The target is cornulin, a 53 kDa putative calcium-binding protein from Sciaenidae, possibly just one domain of it.

Target sequence: MPGLKNHIKGLKEVFDQYADSEGNLTKDQFKKLLETEIEDEEIKAMIAEIGVDKIVEKADLDNDGKYSFRELCLCAAYLGKHCKKQCGKKCDAK

Starting nanobody, numbered sequentially along the chain like the target: QVKLQQSGGGLVQPGGSLRLSCAASESIFEFKLRGWYRQAPGNQRELVATITSQGIPIYADSVKGRFTISRDNAKNTVYLQMNNLEPGDTAVYYCNLLVFELFGPTYDYWGQGTQVTVSS

The predicted pose of the binder on its target:
């Protein structure tokens, strides 16, 4: 599909603005990235409800306090799957 | 199953006010967001306002300063106070409950919808 390569590059460029020379973010840098670079109000609401500290703690797959591009993509995949402006696949008011 | 009961809505003149309410049954999910979306004819449903379990409101830019979301925990109810209404606010308003677990299941629940019409 046109555009996918550019979207991946864009995500990597954002990551690289915060990452160190080894390709890692600290916990505080990851928090700042999530707080600064997300403009979508639905995603911002999810982050506010969970708490950015909990998100960052859960994303630390190796428990080493370092966050690679892979961990950013994991968070993006989770947060992005529920970003909707209309009724989702399972709207259940009962 | 979560049940949502909406009330409020109607016809007002520009500059007028309306208050929407949405009561919900309790949910066992750790995280929940409660709020309103709206849909005008020919448009996609869009977020209006939502509020966290701890009372933090989040608003769409188009309604900031005019709408106020609030909650009453004793009644398990959220309110949307809509002031200084404009014709562009005309839409069907749906209350929403989003429940989820971090890196786990997520479900949306929707109210029946209520028409808000702002006409000169």
């Amino acid at each position: 599909m046109p555009g996918l390569k550019n979207h991946i590059k864009g995500l990597k460029e954002v990551f690289d603005q915060y990452a160190d020379s080894e390709g890692n973010l600290t916990k505080d840098q990851f928090k700042k990235l999530l707080e600064t670079e997300i403009e979508d109000e639905e995603i911002k609401a999810m982050i506010a409800e969970i708490g950015v500290d909990k998100i960052v703690e859960k994303a630390d797959l190796d428990n080493d306090g370092k966050y690679s591009f892979r961990e950013l993509c994991l968070c993006a995949a989770y947060l992005g799957k529920h970003c909707k402006k209309q009724c989702g696949k399972k709207c259940d008011a009962k | 199953q979560v049940k949502l009961q909406q009330s409020g809505g109607g016809l007002v003149q520009p500059g007028g006010s309306l208050r929407l309410s949405c009561a919900a049954s309790e949910s066992i999910f750790e995280f929940k967001l409660r709020g309103w979306y709206r849909q005008a004819p020919g448009n996609q449903r869009e977020l209006v306002a939502t509020i966290t379990s701890q009372g933090i409101p989040i608003y769409a830019d188009s309604v900031k300063g005019r709408f106020t979301i609030s909650r009453d925990n004793a009644k398990n109810t959220v309110y949307l106070q809509m002031n200084n209404l404009e014709p562009g606010d005309t839409a069907v308003y749906y209350c929403n409950l989003l429940v989820f677990e971090l890196f786990g299941p997520t479900y949306d629940y929707w109210g029946q919808g209520t028409q808000v019409t702002v006409s000169s």

All structures and binding outcomes here are computed predictions rather than measurements.

What happens when the binder takes Phe31→Tyr in CDR1 and Leu98→Phe in CDR3? Computed binding goes up, and this candidate becomes the running best, carrying both mutations forward. Tyr31 rests against the target's Glu49 and Ile50, as phenylalanine did. Phe98 keeps leucine's contact with target Met46 and also reaches His82, which binder Thr106 lets go. Binder Phe103 gains a backbone hydrogen bond to target Tyr78. The larger side chain at 98 may fill the interface better, though neither mutation is tested alone.

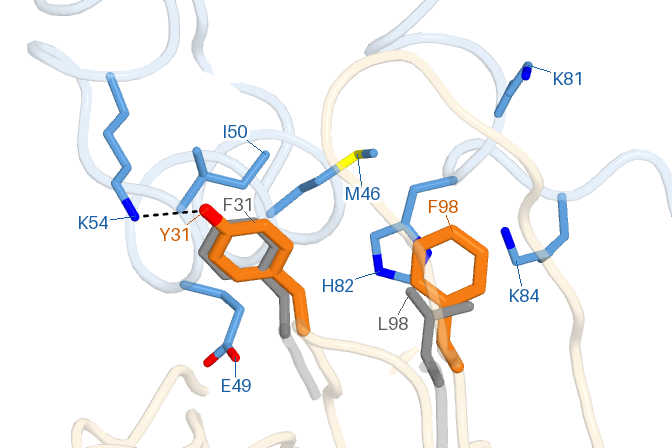
Phe31→Tyr and Leu98→Phe near target Met46, Glu49, Ile50 and His82, with old side chains gray, new ones orange and target residues blue. Each close-up shows one of several predicted models, with close polar atoms joined by dashes; some don't hold up in repeat predictions, and the text doesn't count them.

How does the running best respond to Phe100→Ala and Thr106→Asp, both in CDR3? Computed binding goes down sharply. Phe100 covered the target's Met46, Glu49 and Ile50, while Thr106 leaned on its Lys81. The candidate has no reliable placement, so its contacts are unknown, but alanine is probably too small to cover that largely nonpolar patch.

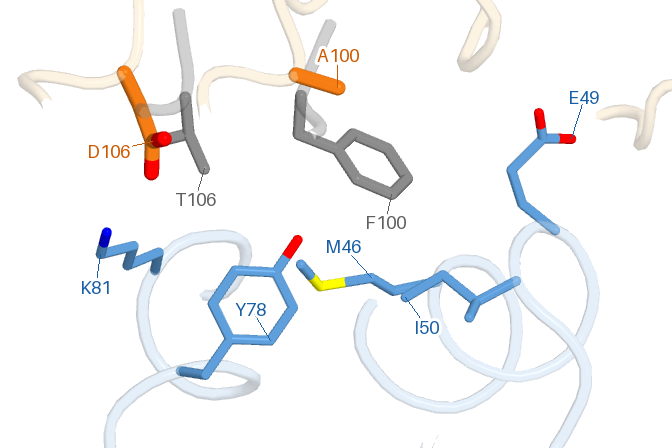
Phe100→Ala and Thr106→Asp, laid onto the earlier pose, with target Met46, Glu49, Ile50 and Lys81.

What comes of Gly104→Arg with Thr106→Gln in CDR3? Computed binding goes down. Gly104 made a backbone hydrogen bond to target Lys81, whereas arginine only grazes Tyr78. Gln106 keeps the contact with Lys81 and adds hydrogen bonds to the target backbone at Tyr78 and His82, but binder Phe103 loses its bond to Tyr78. The loop may depend on glycine's flexibility to present its backbone.

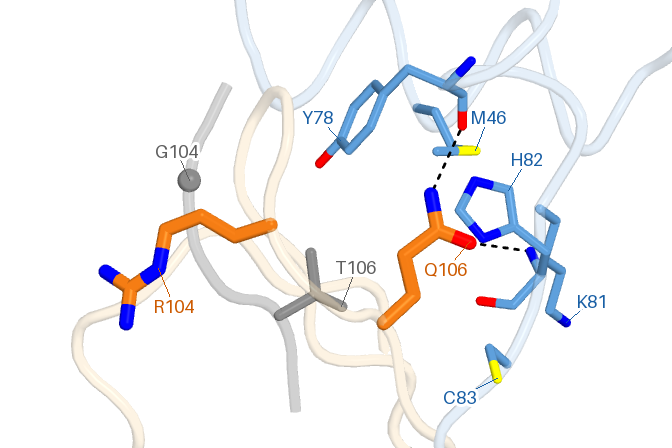
Gly104→Arg and Thr106→Gln with target Tyr78, Lys81 and His82.

Suppose CDR3 receives Leu102→Asp and Phe103→Met: what follows? The pair sends computed binding down. Leu102 lay against the target's Ile50, Lys54 and Lys58, and Phe103 against its Lys58, Cys75 and Tyr78. In a shifted pose, Asp102 forms a salt bridge with Lys58 and a backbone hydrogen bond to Lys81, while Met103 merely brushes Lys81. Binder Tyr31 also leaves the target. The new polar contacts apparently cannot make up for the lost nonpolar packing.

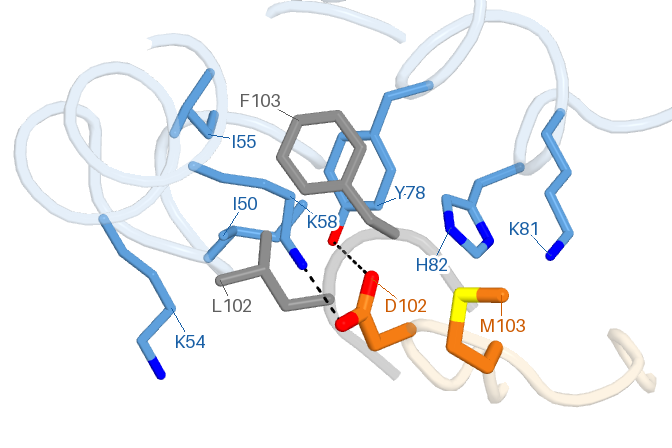
Leu102→Asp and Phe103→Met with target Ile50, Lys54, Lys58, Tyr78 and Lys81.

Where do Ser53→Asn and Ile58→Asn, both in CDR2, take the design? Computed binding goes a long way down, and no trustworthy pose emerges. Ser53 held target Glu49 through both backbone and side-chain hydrogen bonds, and binder Ile58 lay on target Glu41 and Ala45. Asparagine may be too long to copy serine's geometry and too polar to stand in for isoleucine.

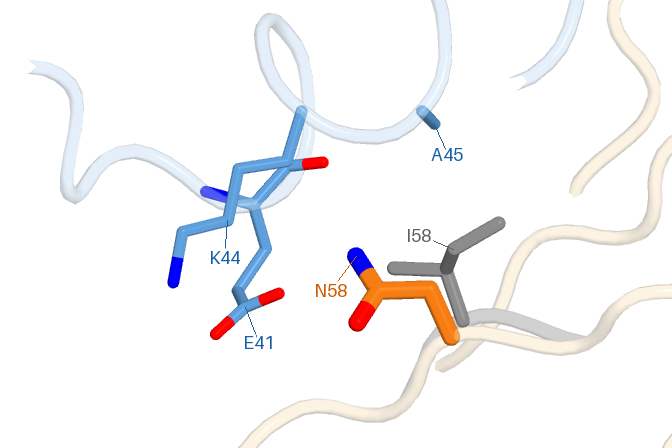
Ile58→Asn, laid onto the earlier pose, with target Glu41, Lys44 and Ala45.

What is the effect of Tyr31→Leu in CDR1 together with Phe103→Met in CDR3? There is a steep drop in computed binding. Tyr31 touched the target's Glu49 and Ile50, and Phe103 its Lys58, Cys75 and Tyr78. No dependable pose shows what the replacements do. Both are hydrophobic, so the flat shape of a ring may matter at one or both positions.

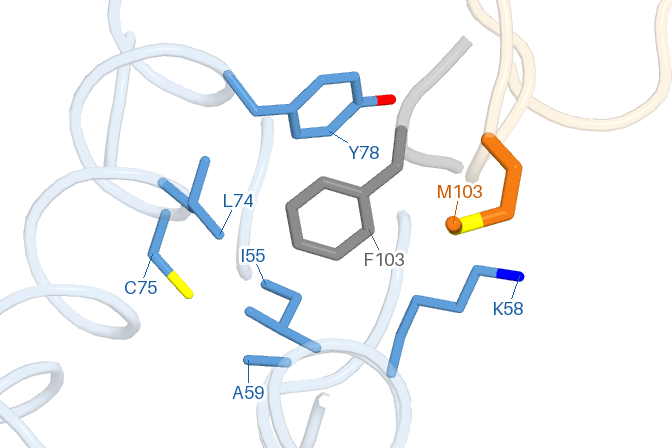
Phe103→Met, laid onto the earlier pose, with target Lys58, Cys75 and Tyr78.

How do the CDR3 mutations Leu102→Val and Asp108→Glu fare? Down goes computed binding. Valine still meets the target's Ile50 and Lys58 but no longer Lys54, and binder Phe103 loses its backbone hydrogen bond to target Tyr78. Neither acid at 108 makes a lasting contact, so the shorter reach at 102 is the likelier cause.

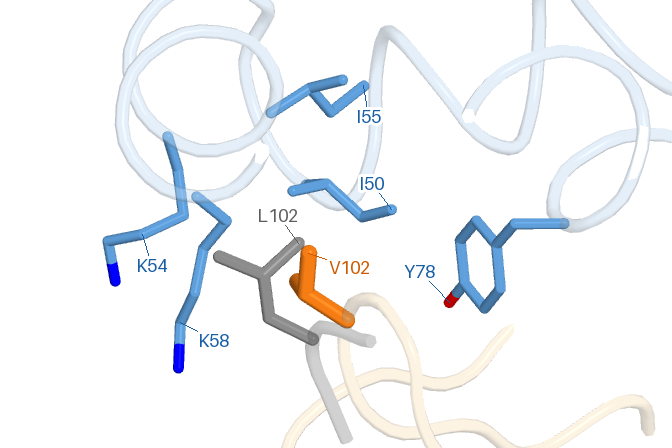
Leu102→Val with target Ile50, Lys54, Lys58 and Tyr78.

What results from Gln54→Ala in CDR2 and Phe100→Glu in CDR3? Computed binding falls steeply, and the binder cannot be placed with confidence. Its Gln54 only skimmed the target's Ala48 and Glu49, so suspicion rests on position 100. Glutamate there would bring a negative charge to the target's nonpolar Met46 and Ile50 and close to its acidic Glu49.

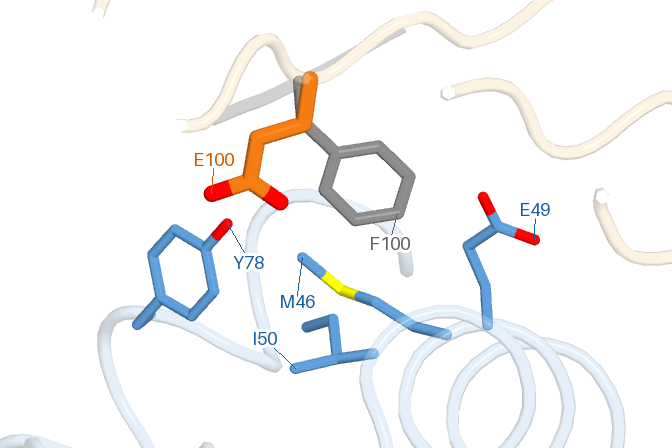
Phe100→Glu, laid onto the earlier pose, with target Met46, Glu49 and Ile50.

What about Ser53→Arg in CDR2 with Gly104→Tyr in CDR3? These take computed binding far down and leave the pose uncertain. Ser53 was hydrogen bonded to target Glu49, and the Gly104 backbone to target Lys81. Arginine could in principle pair with glutamate, but both replacements are bulky, and small residues may be needed for such a close approach.

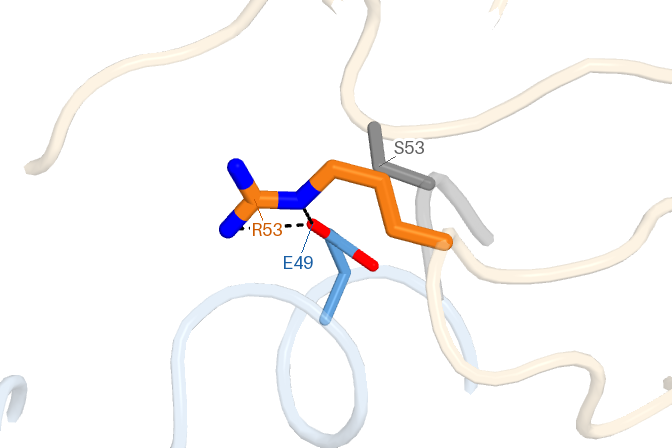
Ser53→Arg with target Glu49.

How does the candidate with Tyr59→His in CDR2 and Asp108→Gln in CDR3 compare? Its computed binding goes down. Binder His59 grazes target Glu41, as tyrosine did, and Gln108 brushes target Lys84, where aspartate had no stable contact. Binder Leu102 and Thr106 even gain packing against the target's Tyr78 and His82, respectively. The contacts do not explain this decline.

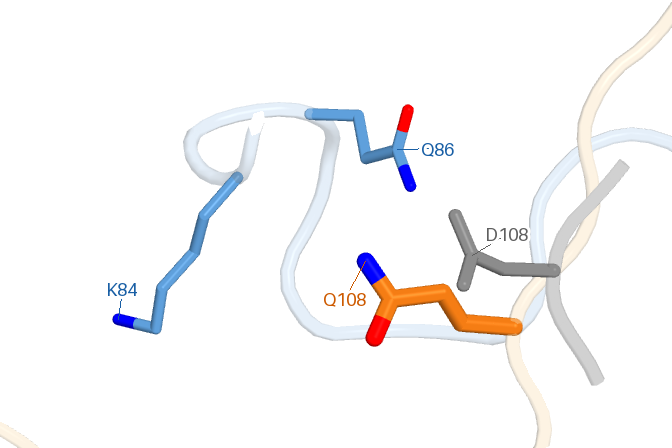
Asp108→Gln with target Lys84 and Gln86.

What do Glu30→Gln and Tyr31→Arg do in CDR1? Computed binding goes down heavily, with no credible pose to inspect. Glu30 only skirted the target's Glu49 and Lys54, while Tyr31 packed against its Glu49 and Ile50. Removing an acid and adding a base makes the loop more positive, which might sit poorly near Lys54, and the ring is lost as well.

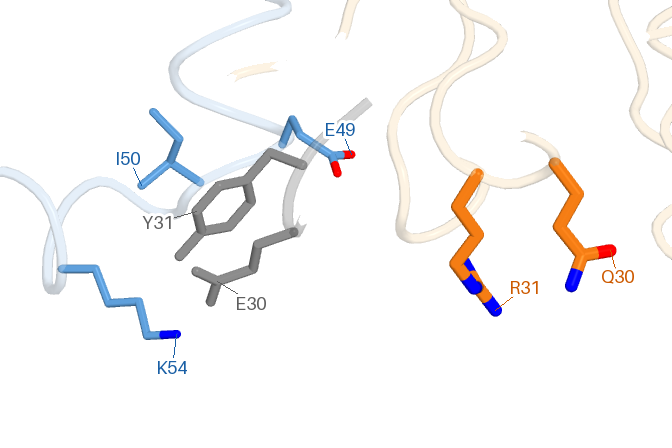
Glu30→Gln and Tyr31→Arg, laid onto the earlier pose, with target Glu49, Ile50 and Lys54.

What follows from pairing Ser53→Asn in CDR2 with Glu101→Tyr in CDR3? The result is a large fall in computed binding. Ser53 gripped target Glu49 and the Glu101 backbone bonded to target Tyr78, but the new arrangement is unresolved. Every replacement of Ser53 has accompanied a large loss, which suggests serine fits closely, although a second mutation is always present.

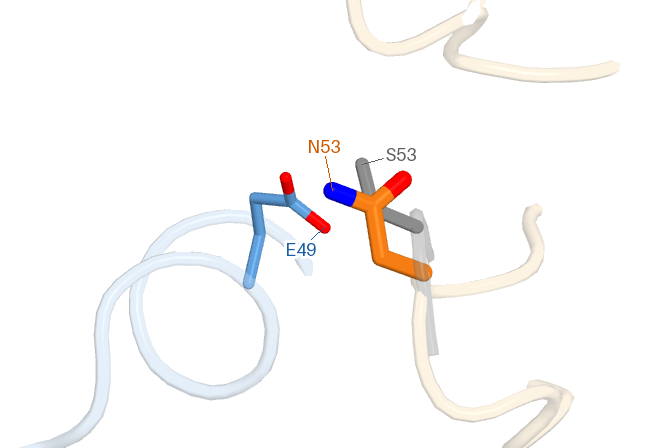
Ser53→Asn, laid onto the earlier pose, with target Glu49.

How does the binder take Thr52→Ser in CDR2 and Glu101→Asp in CDR3? Computed binding goes sharply down, and the model finds no convincing pose. Thr52 sat against the target's Ala48 and Glu49, and Glu101 bonded to its Tyr78 through the backbone. Each mutation removes just one carbon, which could loosen packing or alter loop shape, but the contacts hardly account for so large a loss.

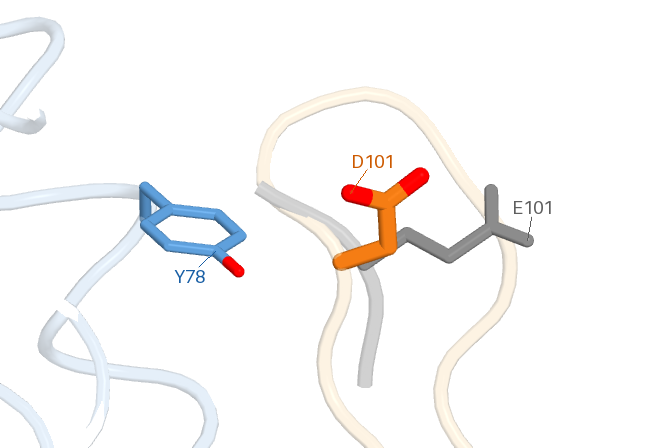
Glu101→Asp, laid onto the earlier pose, with target Tyr78.

What happens with Phe98→Lys and Asp108→Leu in CDR3? Computed binding moves down. Phe98 spanned the target's Met46 and His82, whereas lysine only just reaches its Glu42. The pose shifts, and Leu108 meets target Cys83 and Cys91, where aspartate had no firm partner. Meanwhile binder Leu102 loses target Ile50 and Lys54. The new packing at the edge seems a poor trade for packing in the center.

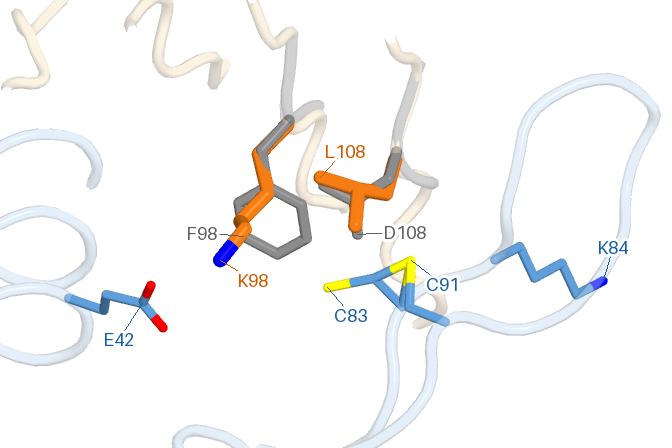
Phe98→Lys and Asp108→Leu, with the old binder laid onto the new pose, near target Glu42, Cys83 and Cys91.

What comes of Leu102→Tyr and Thr106→Ser in CDR3? Computed binding goes up greatly, and both mutations pass into the new running best. Tyr102 keeps leucine's contacts with target Ile50 and Lys58, gives up Lys54, and adds Tyr78, Leu79 and a backbone hydrogen bond to His82. Ser106 hydrogen bonds to His82, where threonine had leaned on Lys81. The pose shifts: binder Tyr31 leaves target Glu49 and Ile50, while binder Phe100 reaches His82 and Asp108 now pairs with Lys84. The ring at 102 plausibly bridges the target's helices better, though the two mutations cannot be separated.

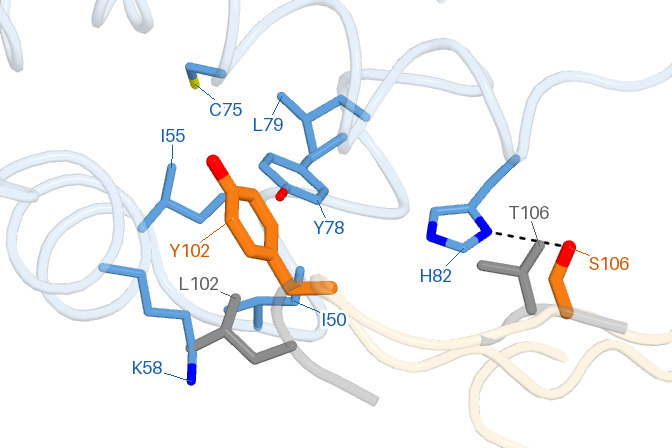
Leu102→Tyr and Thr106→Ser with target Ile50, Lys58, Tyr78, Leu79 and His82.

How does this running best respond to Ser106→Thr and Asp108→Ser in CDR3? Computed binding goes down by a wide margin. Thr106 keeps serine's hydrogen bond and packing with target His82, but Ser108 barely reaches target Lys84, with which aspartate formed a salt bridge. Binder Tyr102 also loses target Leu79, and Phe103 its backbone bond to target Lys81. The missing charge pair is a likely contributor.

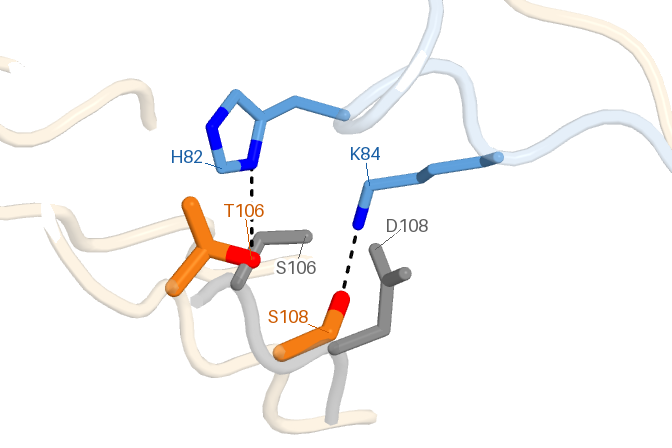
Ser106→Thr and Asp108→Ser with target His82 and Lys84.

What is the effect of Phe98→Leu with Tyr102→Ser in CDR3? Computed binding plunges, and no reliable pose remains. Phe98 rested on target His82, and Tyr102 on the target's Ile50, Lys58, Tyr78 and Leu79. Leucine at 98 was compatible with a pose in the starting design, so the probable culprit is serine, too small and polar to fill the space at 102.

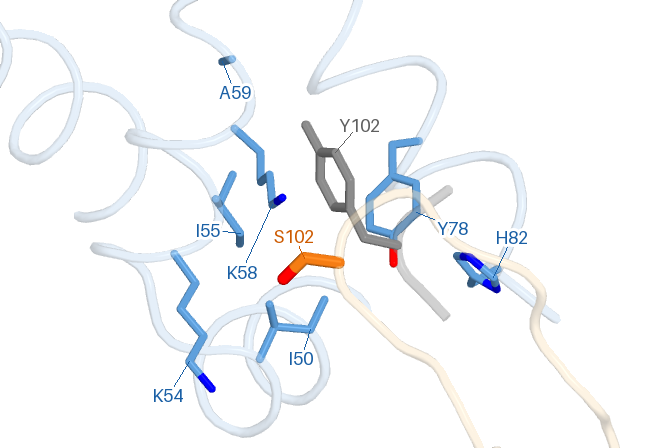
Tyr102→Ser with target Ile50, Lys58, Tyr78 and His82.

Where do Phe98→Ser and Tyr102→Trp in CDR3 lead? They drive computed binding far down. Ser98 trades packing on target His82 for a hydrogen bond to Lys84. Trp102 keeps tyrosine's packing partners and adds target Ile55 and Cys75, but the backbone hydrogen bond to His82 disappears, as does binder Phe103's to Lys81. The larger ring may displace the loop, or the missing ring at 98 may be responsible.

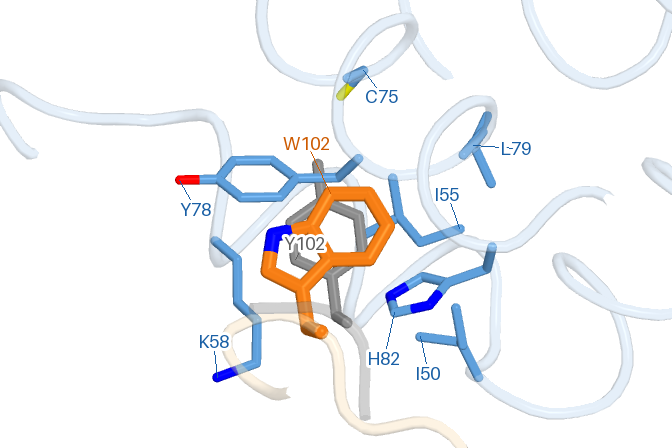
Tyr102→Trp with target Ile50, Ile55, Cys75, Tyr78, Leu79 and His82.

The best design overall carries Phe31→Tyr, Leu98→Phe, Leu102→Tyr and Thr106→Ser. Its computed binding is far above that of the start, and its interface is predicted with moderate confidence.

Final sequence: QVKLQQSGGGLVQPGGSLRLSCAASESIFEYKLRGWYRQAPGNQRELVATITSQGIPIYADSVKGRFTISRDNAKNTVYLQMNNLEPGDTAVYYCNLFVFEYFGPSYDYWGQGTQVTVSS

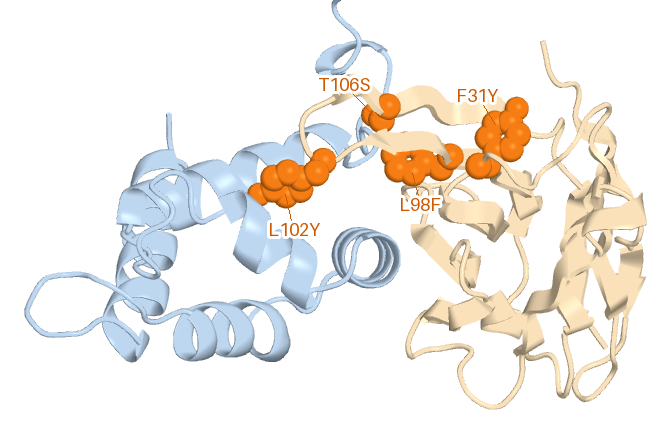
The whole final complex, with the target pale blue, the binder pale orange and side chains that differ from the start as orange spheres.

The predictions favor an aromatic CDR3 laid across the target's helices. Binder Phe100 covers target Met46, Glu49, Ile50 and His82, Tyr102 bridges Ile50, Lys58, Tyr78 and Leu79, Phe103 rests on Lys58 and Tyr78, and Phe98 meets His82. The loop's backbone from 101 to 104 hydrogen bonds to target Lys81 and His82, with Glu101 and the flexible Gly104 preferred.

Around this core, the favored binder residues are a small hydroxyl side chain at 53 for target Glu49, serine at 106 for His82, and aspartate at 108 for Lys84. Binder Thr52 and Ile58 supply compact packing on target Ala48 and Ala45, respectively, while framework Tyr37 and Leu47 meet target Glu42. Binder Tyr31 is retained but makes no steady contact in the final pose.

Since every mutation came in a pair, these preferences are inferences. The predictions argue against small or charged residues at binder positions 98, 100 and 102, methionine at 103, added bulk at 53 or 104, and removing the acid at 108. Even a larger ring or a new salt bridge can accompany lower computed binding when existing packing or backbone hydrogen bonds are given up.